The target was a YolD-like family protein from Paenibacillus: MKSSANRENEKLAKVLSEALQDQKFIILKIYDENGDRQITGLITQIDQEFRRLKVSHEDGIDWIPLDDLLSAEIAINYTESFN

The starting antibody Fv, numbered sequentially along its heavy (HC) and light (LC) chains, was: VH: QVQLQQSGPELVKPGVSVKISCKASGYTFTSYDIYWVKQRPGQGLEWIGWIYIKDGSTKYNEKFKGKATLTADTSSSTASMQLSSLTSEDSAVYFCARDSPFGLEYWGQGTSVTVSS VL: DIVLTQSPASLAVSLGQRATISCRASESLSLGNVNYLNWYQQKPGQPPKLLIYRASNLASGIPARFSGSGSRTDFTLTINPVEADDVATYYCQQDLSDPWTFGSGTKLEIK

The predicted pose of the binder on its target:
């Protein structure tokens, strides 16, 4: 059987893959030393060399290190216009 | 309105370096990437690399590693590209562009670099 | 590197007629339902201008007479009807895989 950490990583990977492939808005919780952050937007690029996700939203972009990603879920009924 | 204003034309000798600047206005400079693109006369476009302004991290087309160095100065809202050890192959128009969620929507006017012996 | 092959290299079209420009990729540009193929217009002395992103989406401020279609490896830019302002070179560009690459360009002229 797979470990608990392995199952958690598989769940995260599945949500990220769905959001990327279907271009769905996603809610990410991100580790920060000053308290966890939440970002909502579209995953518009993956940088595998530096292991980062580009999350695009109304006010710009954020490159999120995969190692800082705590959780992900599909955002339901979310609407955003890009600048 | 979003604007990217590039520095003026450069006429330089082989073997030296040149720095091209790209001054941004009309948006939050630290919130976007700046991309750099090369176009030689009568030829297509080549992606050089990009810089994430928020943290200064860069990514380069392997072809331009060692040739191009991307930097940014957030206090002046200016991205820069230094081209080193210039040869005639480096004679081109160089563009900066700000990303959008999809594609490159905002471009500078271009900077012509001419390397002459 | 993903090679983008454009055809024709140049074409001449009468005002009011349809222009079609092809772009073929050496590898699929699809990831899921998204095709990572953009189209740019460039006039002499000007920077490129984004026309179409993700194969078929019209960029902001671009007239509806521009449209994009295709998927995977085969893509088309259509201009209908062609107007005098459309004299330019058109480039496809992929942003799926590093390094990002551009097609060799298609020059459009009015005959």
């Amino acid at each position: 059987m797979k470990s608990s950490a392995n199952r958690e990583n598989e769940k995260l990977a599945k949500v990220l893959s769905e959001a990327l492939q279907d271009q769905k808005f996603i809610i990410l919780k991100i580790y920060d030393e000053n308290g966890d952050r939440q970002i909502t937007g579209l995953i518009t690029q993956i940088d595998q060399e530096f292991r980062r996700l580009k999350v695009s939203h109304e006010d710009g972009i954020d490159w999120i290190p995969l190692d800082d990603l705590l959780s992900a879920e599909i955002a339901i009924n979310y609407t955003e216009s890009f600048n | 309105q979003v604007q990217l204003q590039q520095s003026g034309p450069e006429l330089v000798k082989p073997g030296v370096s040149v720095k091209i600047s790209c001054k941004a206005s009309g948006y939050t400079f630290t919130s976007y990437d700046i991309y750099w693109v090369k176009q030689r006369p009568g030829q297509g476009l080549e992606w050089i690399g990009w810089i994430y302004i928020k943290d200064g991290s860069t990514k380069y087309n392997e072809k331009f590693k060692g040739k191009a160095t991307l930097t940014a100065d957030t206090s002046s809202s200016t991205a820069s590209m230094q081209l080193s050890s210039l040869t005639s192959e480096d004679s081109a128009v160089y563009f900066c562009a700000r990303d959008s969620p999809f594609g490159l929507e905002y471009w500078g006017q271009g900077t012509s670099v001419t390397v002459s012996s | 590197d993903i090679v983008l092959t454009q055809s024709p290299a140049s074409l001449a079209v009468s005002l009011g007629q349809r222009a079609t420009i092809s772009c073929r990729a050496s590898e699929s540009l699809s990831l899921g339902n998204v095709n990572y193929l953009n189209w740019y217009q460039q006039k002499p002395g000007q920077p490129p201008k984004l026309l179409i992103y993700r194969a078929s989406n019209l960029a902001s401020g671009i007239p509806a007479r521009f449209s994009g279609s295709g998927s995977r490896t085969d893509f088309t830019l259509t201009i209908n009807p062609v107007e005098a302002d459309d004299v330019a070179t058109y480039y496809c560009q992929q942003d799926l895989s590093d390094p990002w690459t551009f097609g060799s360009g298609t020059k459009l002229e009015i005959k």

All structures and binding effects described here were predicted by computation, and none was measured.

For the HC F102->H / LC W100->L mutant, predicted binding fell far below that of the starting design. HC F102, in CDR-H3, had rested against target L42 and F82, while LC W100, in CDR-L3, had only grazed target Q45. The mutant could not be placed reliably on the target. A more polar histidine may have suited that hydrophobic pair poorly, but either swap could have caused the loss.

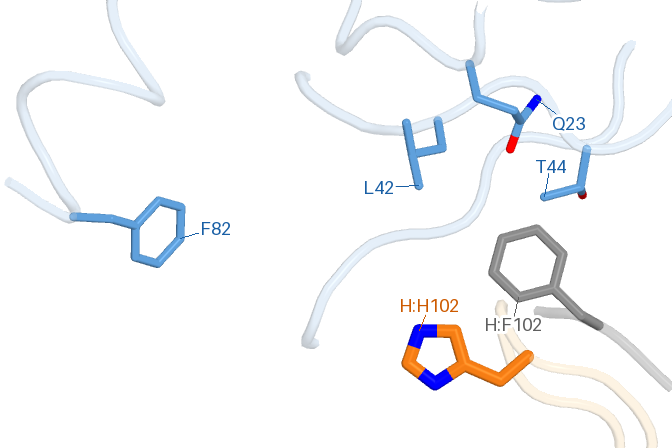
HC F102->H near target L42 and F82, with the old side chain gray, the new one orange and target residues blue. Dashes in these pictures mark polar contacts in a single prediction; the text counts only contacts that most of the models share.

When LC V34->P was assessed, the binder was predicted to perform like the starting design, still the best design so far. Valine and proline both lay against target Q23 from this CDR-L1 position. One small nonpolar side chain apparently stood in for the other, and the swap was not kept.

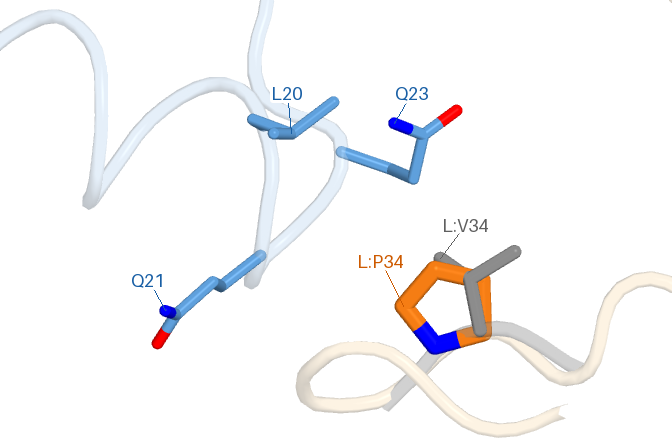
LC V34->P beside target L20, Q21 and Q23.

Under HC D33->E / HC R98->Y, modelled binding to the target was far worse. HC D33, in CDR-H1, had contacted target I61 and hydrogen-bonded to target W63, and HC R98, at the base of CDR-H3, had hydrogen-bonded to the backbone of target N83. No dependable complex emerged. Tyrosine may have been unable to replace arginine's long, flexible hydrogen-bond donor, although this mutant did not separate the swaps.

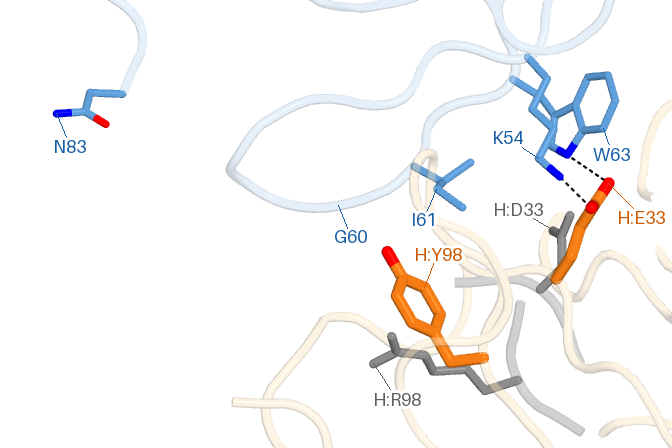
HC D33->E / HC R98->Y with target K54, I61, W63 and N83.

For the LC Y36->W mutant, the predicted strength of binding grew. The CDR-L1 tyrosine had only brushed target L20 and T44, whereas tryptophan packed against both and against target Q23. Nearby, LC L31 gained a contact with target Q21. The larger ring system probably filled space that tyrosine had left open, and the swap was carried forward.

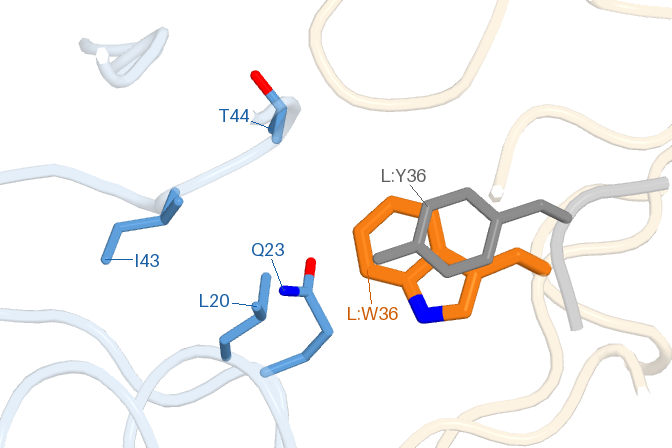
LC Y36->W among target L20, Q23, I43 and T44.

With HC Y32->D, the binder was predicted to underperform the best design so far by a wide margin. The CDR-H1 tyrosine had lain against target G60, and the mutant had no trustworthy binding pose. Glycine leaves the backbone exposed for a flat ring to cover, a role that a short, charged aspartate probably could not fill.

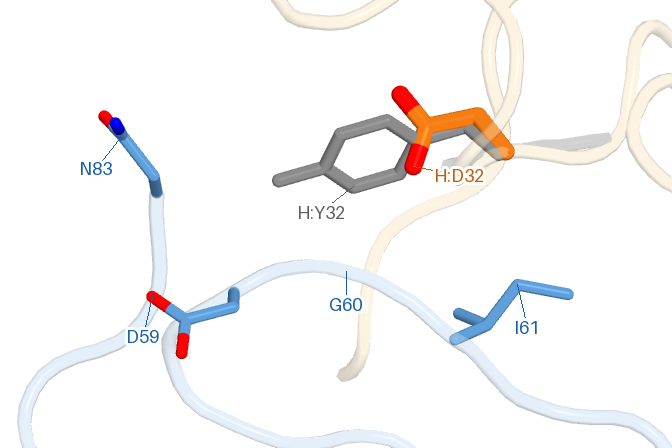
HC Y32->D laid onto the earlier design's pose, near target D59, G60 and I61.

Under HC S100->L, computed binding was essentially unaffected. The CDR-H3 serine had made no lasting contact, and leucine reached only the edges of target K54 and N83. The added hydrophobic bulk seemed to find little to bury itself against beside these polar residues, so serine stayed.

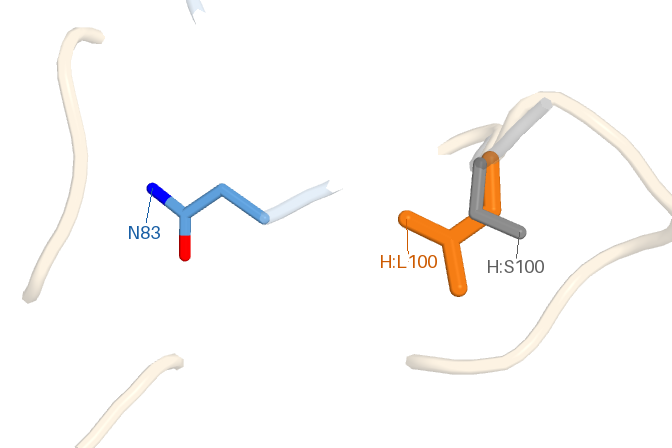
HC S100->L beside target N83.

For the LC W100->V mutant, predicted binding strength shrank sharply. Tryptophan's light touch on target Q45 disappeared, while HC Y32 gained packing against target I61. These small changes did not explain so large a loss. The tryptophan may have supported the neighbouring loops or the junction of the two chains in a way that a smaller side chain could not.

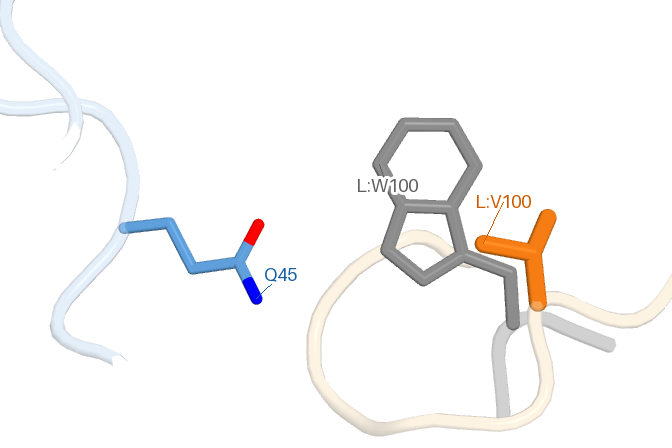
LC W100->V beside target Q45.

Once HC Y52->F was introduced, the modelled binder performed much like the best design so far. Either ring, projecting from CDR-H2, packed against target I61 and W63, suggesting that the hydroxyl added little at this stage. Elsewhere, LC W100 settled onto target Q45, LC L31 lost target Q21, and LC D98 came near the similarly charged target D47. Tyrosine was retained.

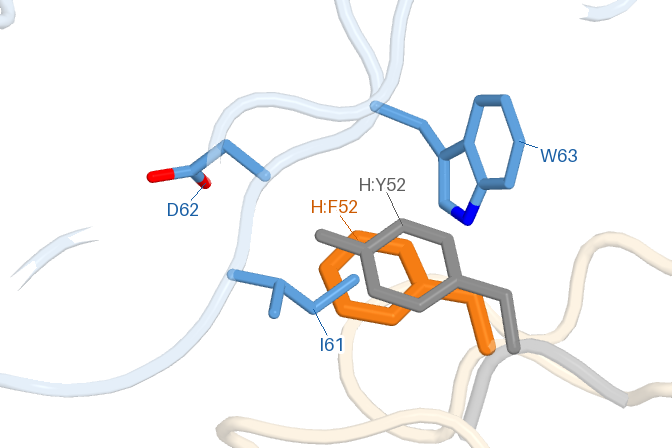
HC Y52->F with target I61, D62 and W63.

Under HC D33->E / LC G32->L, predicted binding was better, and both swaps were carried forward. LC G32, in CDR-L1, had scarcely reached target Q21. Leucine nestled against A13, L16, S17 and L20 on a target helix and I46 on a target strand, with a backbone hydrogen bond to S17. HC E33 kept aspartate's salt bridge to target K54 and hydrogen bond to target W63, and added packing against target I61.

The surroundings shifted too. HC S31 and HC Y32 gained hydrogen bonds to the target backbone at D59 and G60, while HC S57, HC F102 and LC L31 lost their respective contacts with target R52, F82 and L20. Covering a largely hydrophobic patch with leucine was a plausible source of the gain, though neither swap was tested alone. Glutamate's acceptance here also cast suspicion on HC R98->Y in the earlier pairing.

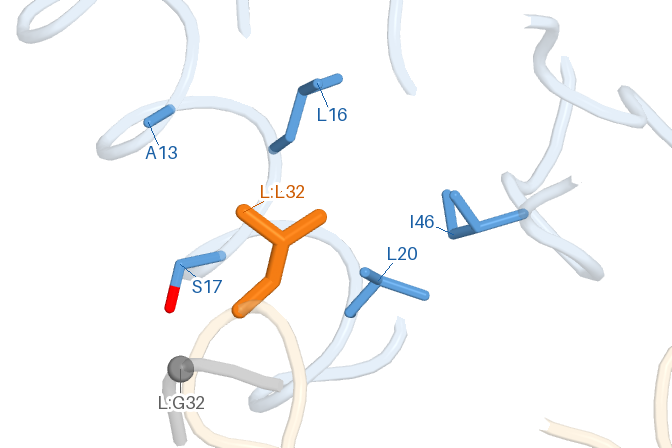
LC G32->L with target A13, L16, S17, L20 and I46, the old binder laid onto the new pose.

For the LC W36->V / LC Y53->W mutant, expected binding strength dropped steeply. LC W36 had by now spanned target L20, T44, Q45 and I46, and the framework residue LC Y53 had both packed against and hydrogen-bonded to target Q23. The mutant's position on the target was too uncertain to read. Valine was probably too small to cover the same surface, and the bulkier ring at LC position 53 may have added to the cost.

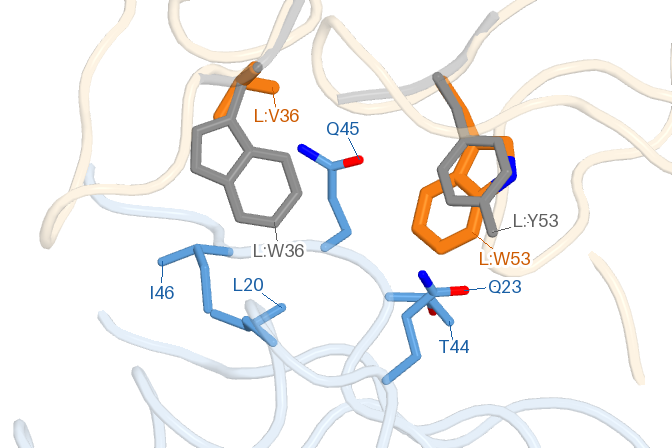
LC W36->V / LC Y53->W laid onto the earlier design's pose, with target L20, Q23, T44, Q45 and I46.

When LC L31->D / LC D95->L was assessed, the binder fell far short of the best design so far in predicted binding. LC L31 had leaned on target I46 and Q48, and LC D95, in CDR-L3, had made a backbone hydrogen bond with target Q45. No reliable pose was found. Placing a charge against isoleucine may have been costly, or the new leucine may have disturbed CDR-L3.

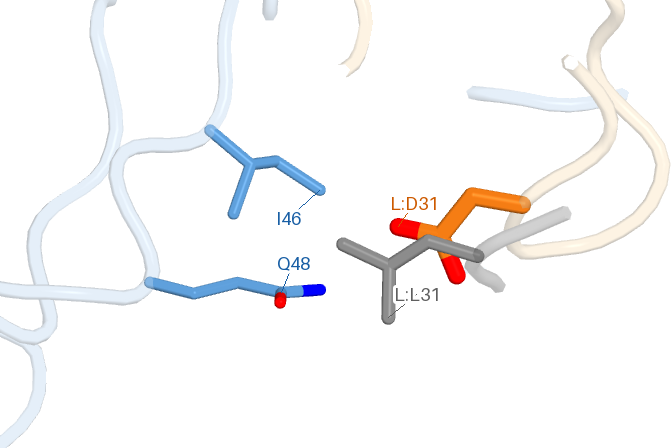
LC L31->D beside target I46 and Q48.

Under HC W50->R / LC L31->N, computed binding was worse. HC W50, in CDR-H2, had only skimmed target R52 and W63. Arginine formed a salt bridge with target D47 but also approached the positive target R52, which may have offset the attraction. LC N31 held target I46 and Q48 more loosely than leucine had, and LC L32 lost target A13 and L16. Both polar replacements of LC L31 thus accompanied losses, although neither was isolated.

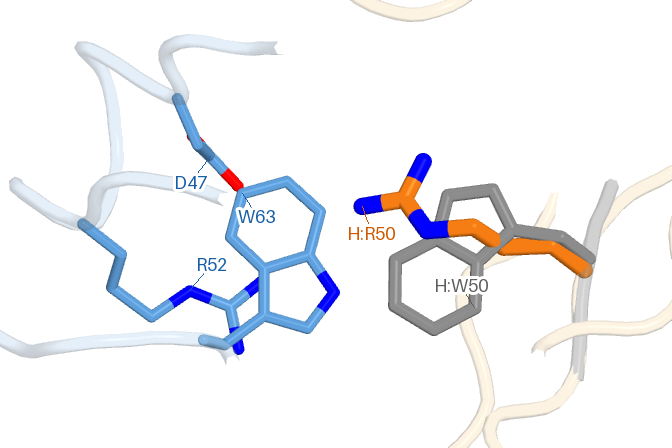
HC W50->R with target D47, R52 and W63.

For the LC L32->N mutant, the modelled strength of binding shrank greatly. Asparagine still met target L20 but gave up leucine's contacts with target A13, L16, S17 and I46. Hydrogen bonds from LC N33 to target S17 and from HC Y32 to target G60 also vanished, as did HC Y52's packing against target W63. Because asparagine is close to leucine in size, this lone swap suggested that the patch needed a nonpolar partner.

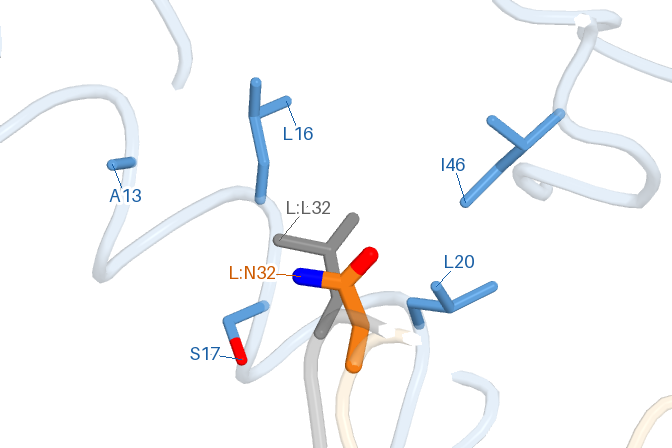
LC L32->N among target A13, L16, S17, L20 and I46.

With HC K59->V / LC L32->I, the binder was predicted to trail far behind the best design so far. HC K59, in CDR-H2, had formed a salt bridge with target D47 and rested on target F50, despite lying near the positive target R52. Valine merely grazed that arginine. LC I32 preserved much of leucine's packing but lost target A13 and the backbone hydrogen bond to target S17. The missing charge pair, the altered branching or both could have been responsible.

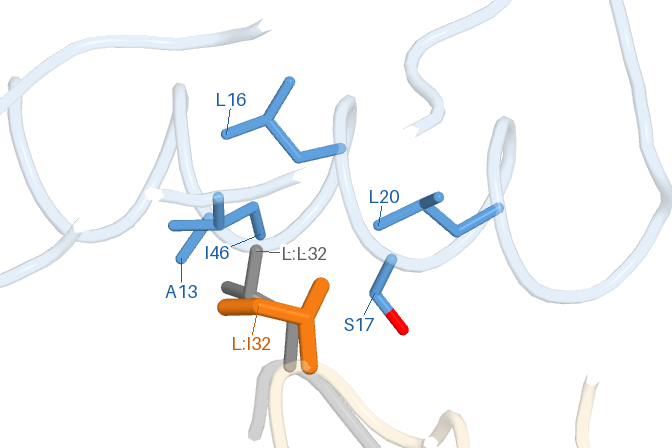
LC L32->I among target A13, L16, S17, L20 and I46.

Under HC D99->E / HC Y106->R, predicted binding improved, and both CDR-H3 swaps were carried forward. The contacts did not explain the gain. HC D99's salt bridge with target K54 gave way to glancing contacts with target K54 and I61, and HC R106 hardly reached target N83, where tyrosine had packed. HC P101 also lost target S56, and LC Y53 lost its hydrogen bond to target Q23.

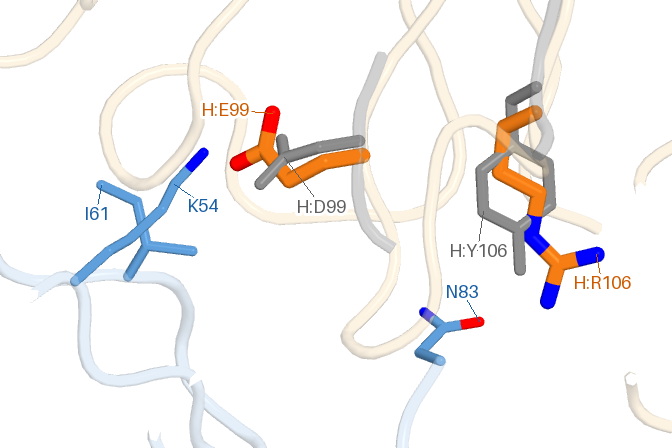
HC D99->E / HC Y106->R with target K54, I61 and N83.

For the LC L32->I / LC W100->G mutant, computed binding weakened greatly. Isoleucine kept packing against target S17, L20 and I46 but lost A13, L16 and the backbone hydrogen bond to S17. Glycine made no stable contact, and LC D95 lost its hydrogen bond to target Q45, although contacts formed elsewhere with target Q21, Q23 and S56. The result fitted both a preference for leucine's shape and a supporting role for tryptophan, without distinguishing them.

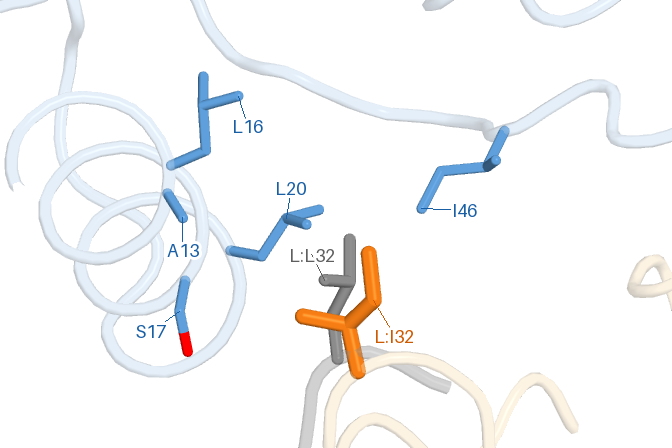
LC L32->I shown against target A13, L16, S17, L20 and I46.

When HC R98->S was assessed, the binder was predicted to perform far below the best design so far. Serine lost arginine's hydrogen bond to the backbone of target N83, and HC V2 and HC G26 lost their hold on that residue as well. HC Y52 also left target W63, while contacts with target S56 and Q23 returned. Arginine's reach and positive charge probably helped secure the end of the target chain, consistent with the earlier loss involving tyrosine here.

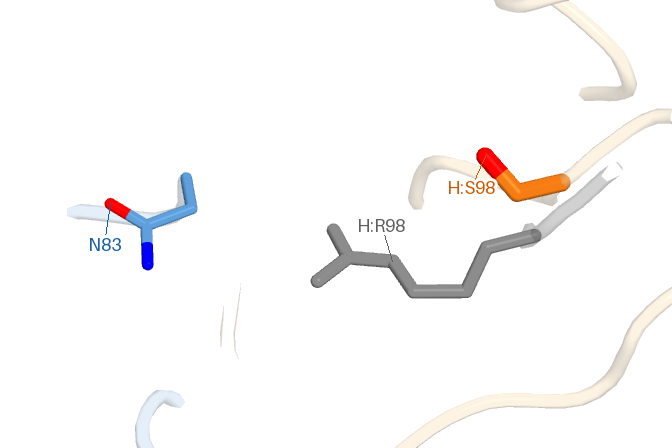
HC R98->S beside target N83.

Under HC Y52->R / HC S100->G, modelled binding was much worse. HC R52 formed a salt bridge with target D62 but surrendered tyrosine's packing against target I61 and W63 and its hydrogen bond to the I61 backbone. HC G100 traded a faint contact with target N83 for one with target I61. HC E33 lost target I61, and HC V2 and HC G26 lost target N83. The charge pair seemed a poor substitute for the ring, though glycine may also have loosened CDR-H3.

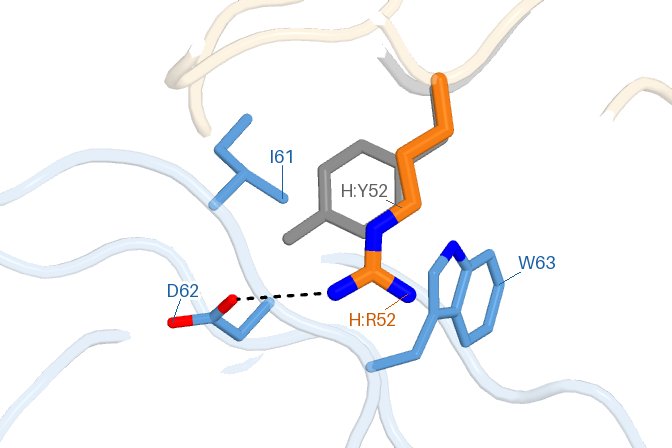
HC Y52->R with target I61, D62 and W63.

The best design overall, predicted to bind far better than the start, carried HC D33->E / HC D99->E / HC Y106->R / LC G32->L / LC Y36->W: VH: QVQLQQSGPELVKPGVSVKISCKASGYTFTSYEIYWVKQRPGQGLEWIGWIYIKDGSTKYNEKFKGKATLTADTSSSTASMQLSSLTSEDSAVYFCARESPFGLERWGQGTSVTVSS VL: DIVLTQSPASLAVSLGQRATISCRASESLSLLNVNWLNWYQQKPGQPPKLLIYRASNLASGIPARFSGSGSRTDFTLTINPVEADDVATYYCQQDLSDPWTFGSGTKLEIK

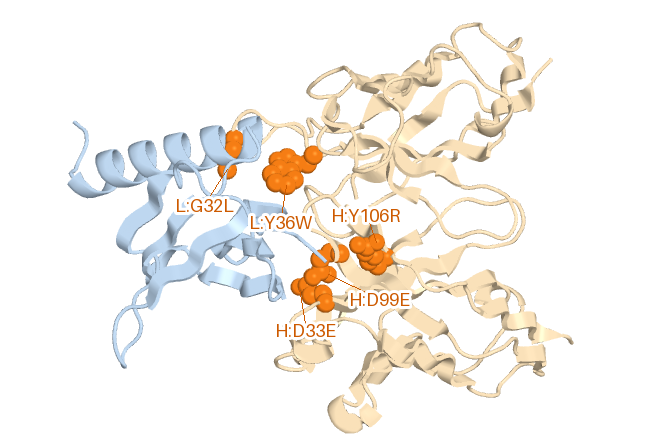
The final complex, with the target pale blue, the binder pale orange and side chains that differ from the start as orange spheres.

On the light chain, the predictions favored nonpolar coverage of the target helix around A13 to L20 and the adjoining strand at T44 to I46. Tryptophan at LC position 36 and leucine at LC position 32 had the clearest support, each backed by a lone swap, while paired swaps pointed to keeping LC L31. LC W100 appeared to need its large ring despite making little contact.

On the heavy chain, they favored aromatic rings at HC position 32, against target G60, and HC position 52, against target I61 and W63. They also favored arginine at HC position 98 for the backbone of target N83. Less certain preferences were an acidic side chain at HC position 33 facing target K54 and W63, HC K59 paired with target D47, and HC F102 against target L42. HC E99 and HC R106 helped as a pair, for reasons that remained unclear.

The predictions argued against shrinking the large anchoring side chains, placing polar groups on the hydrophobic patches, and trading aromatic rings for new salt bridges.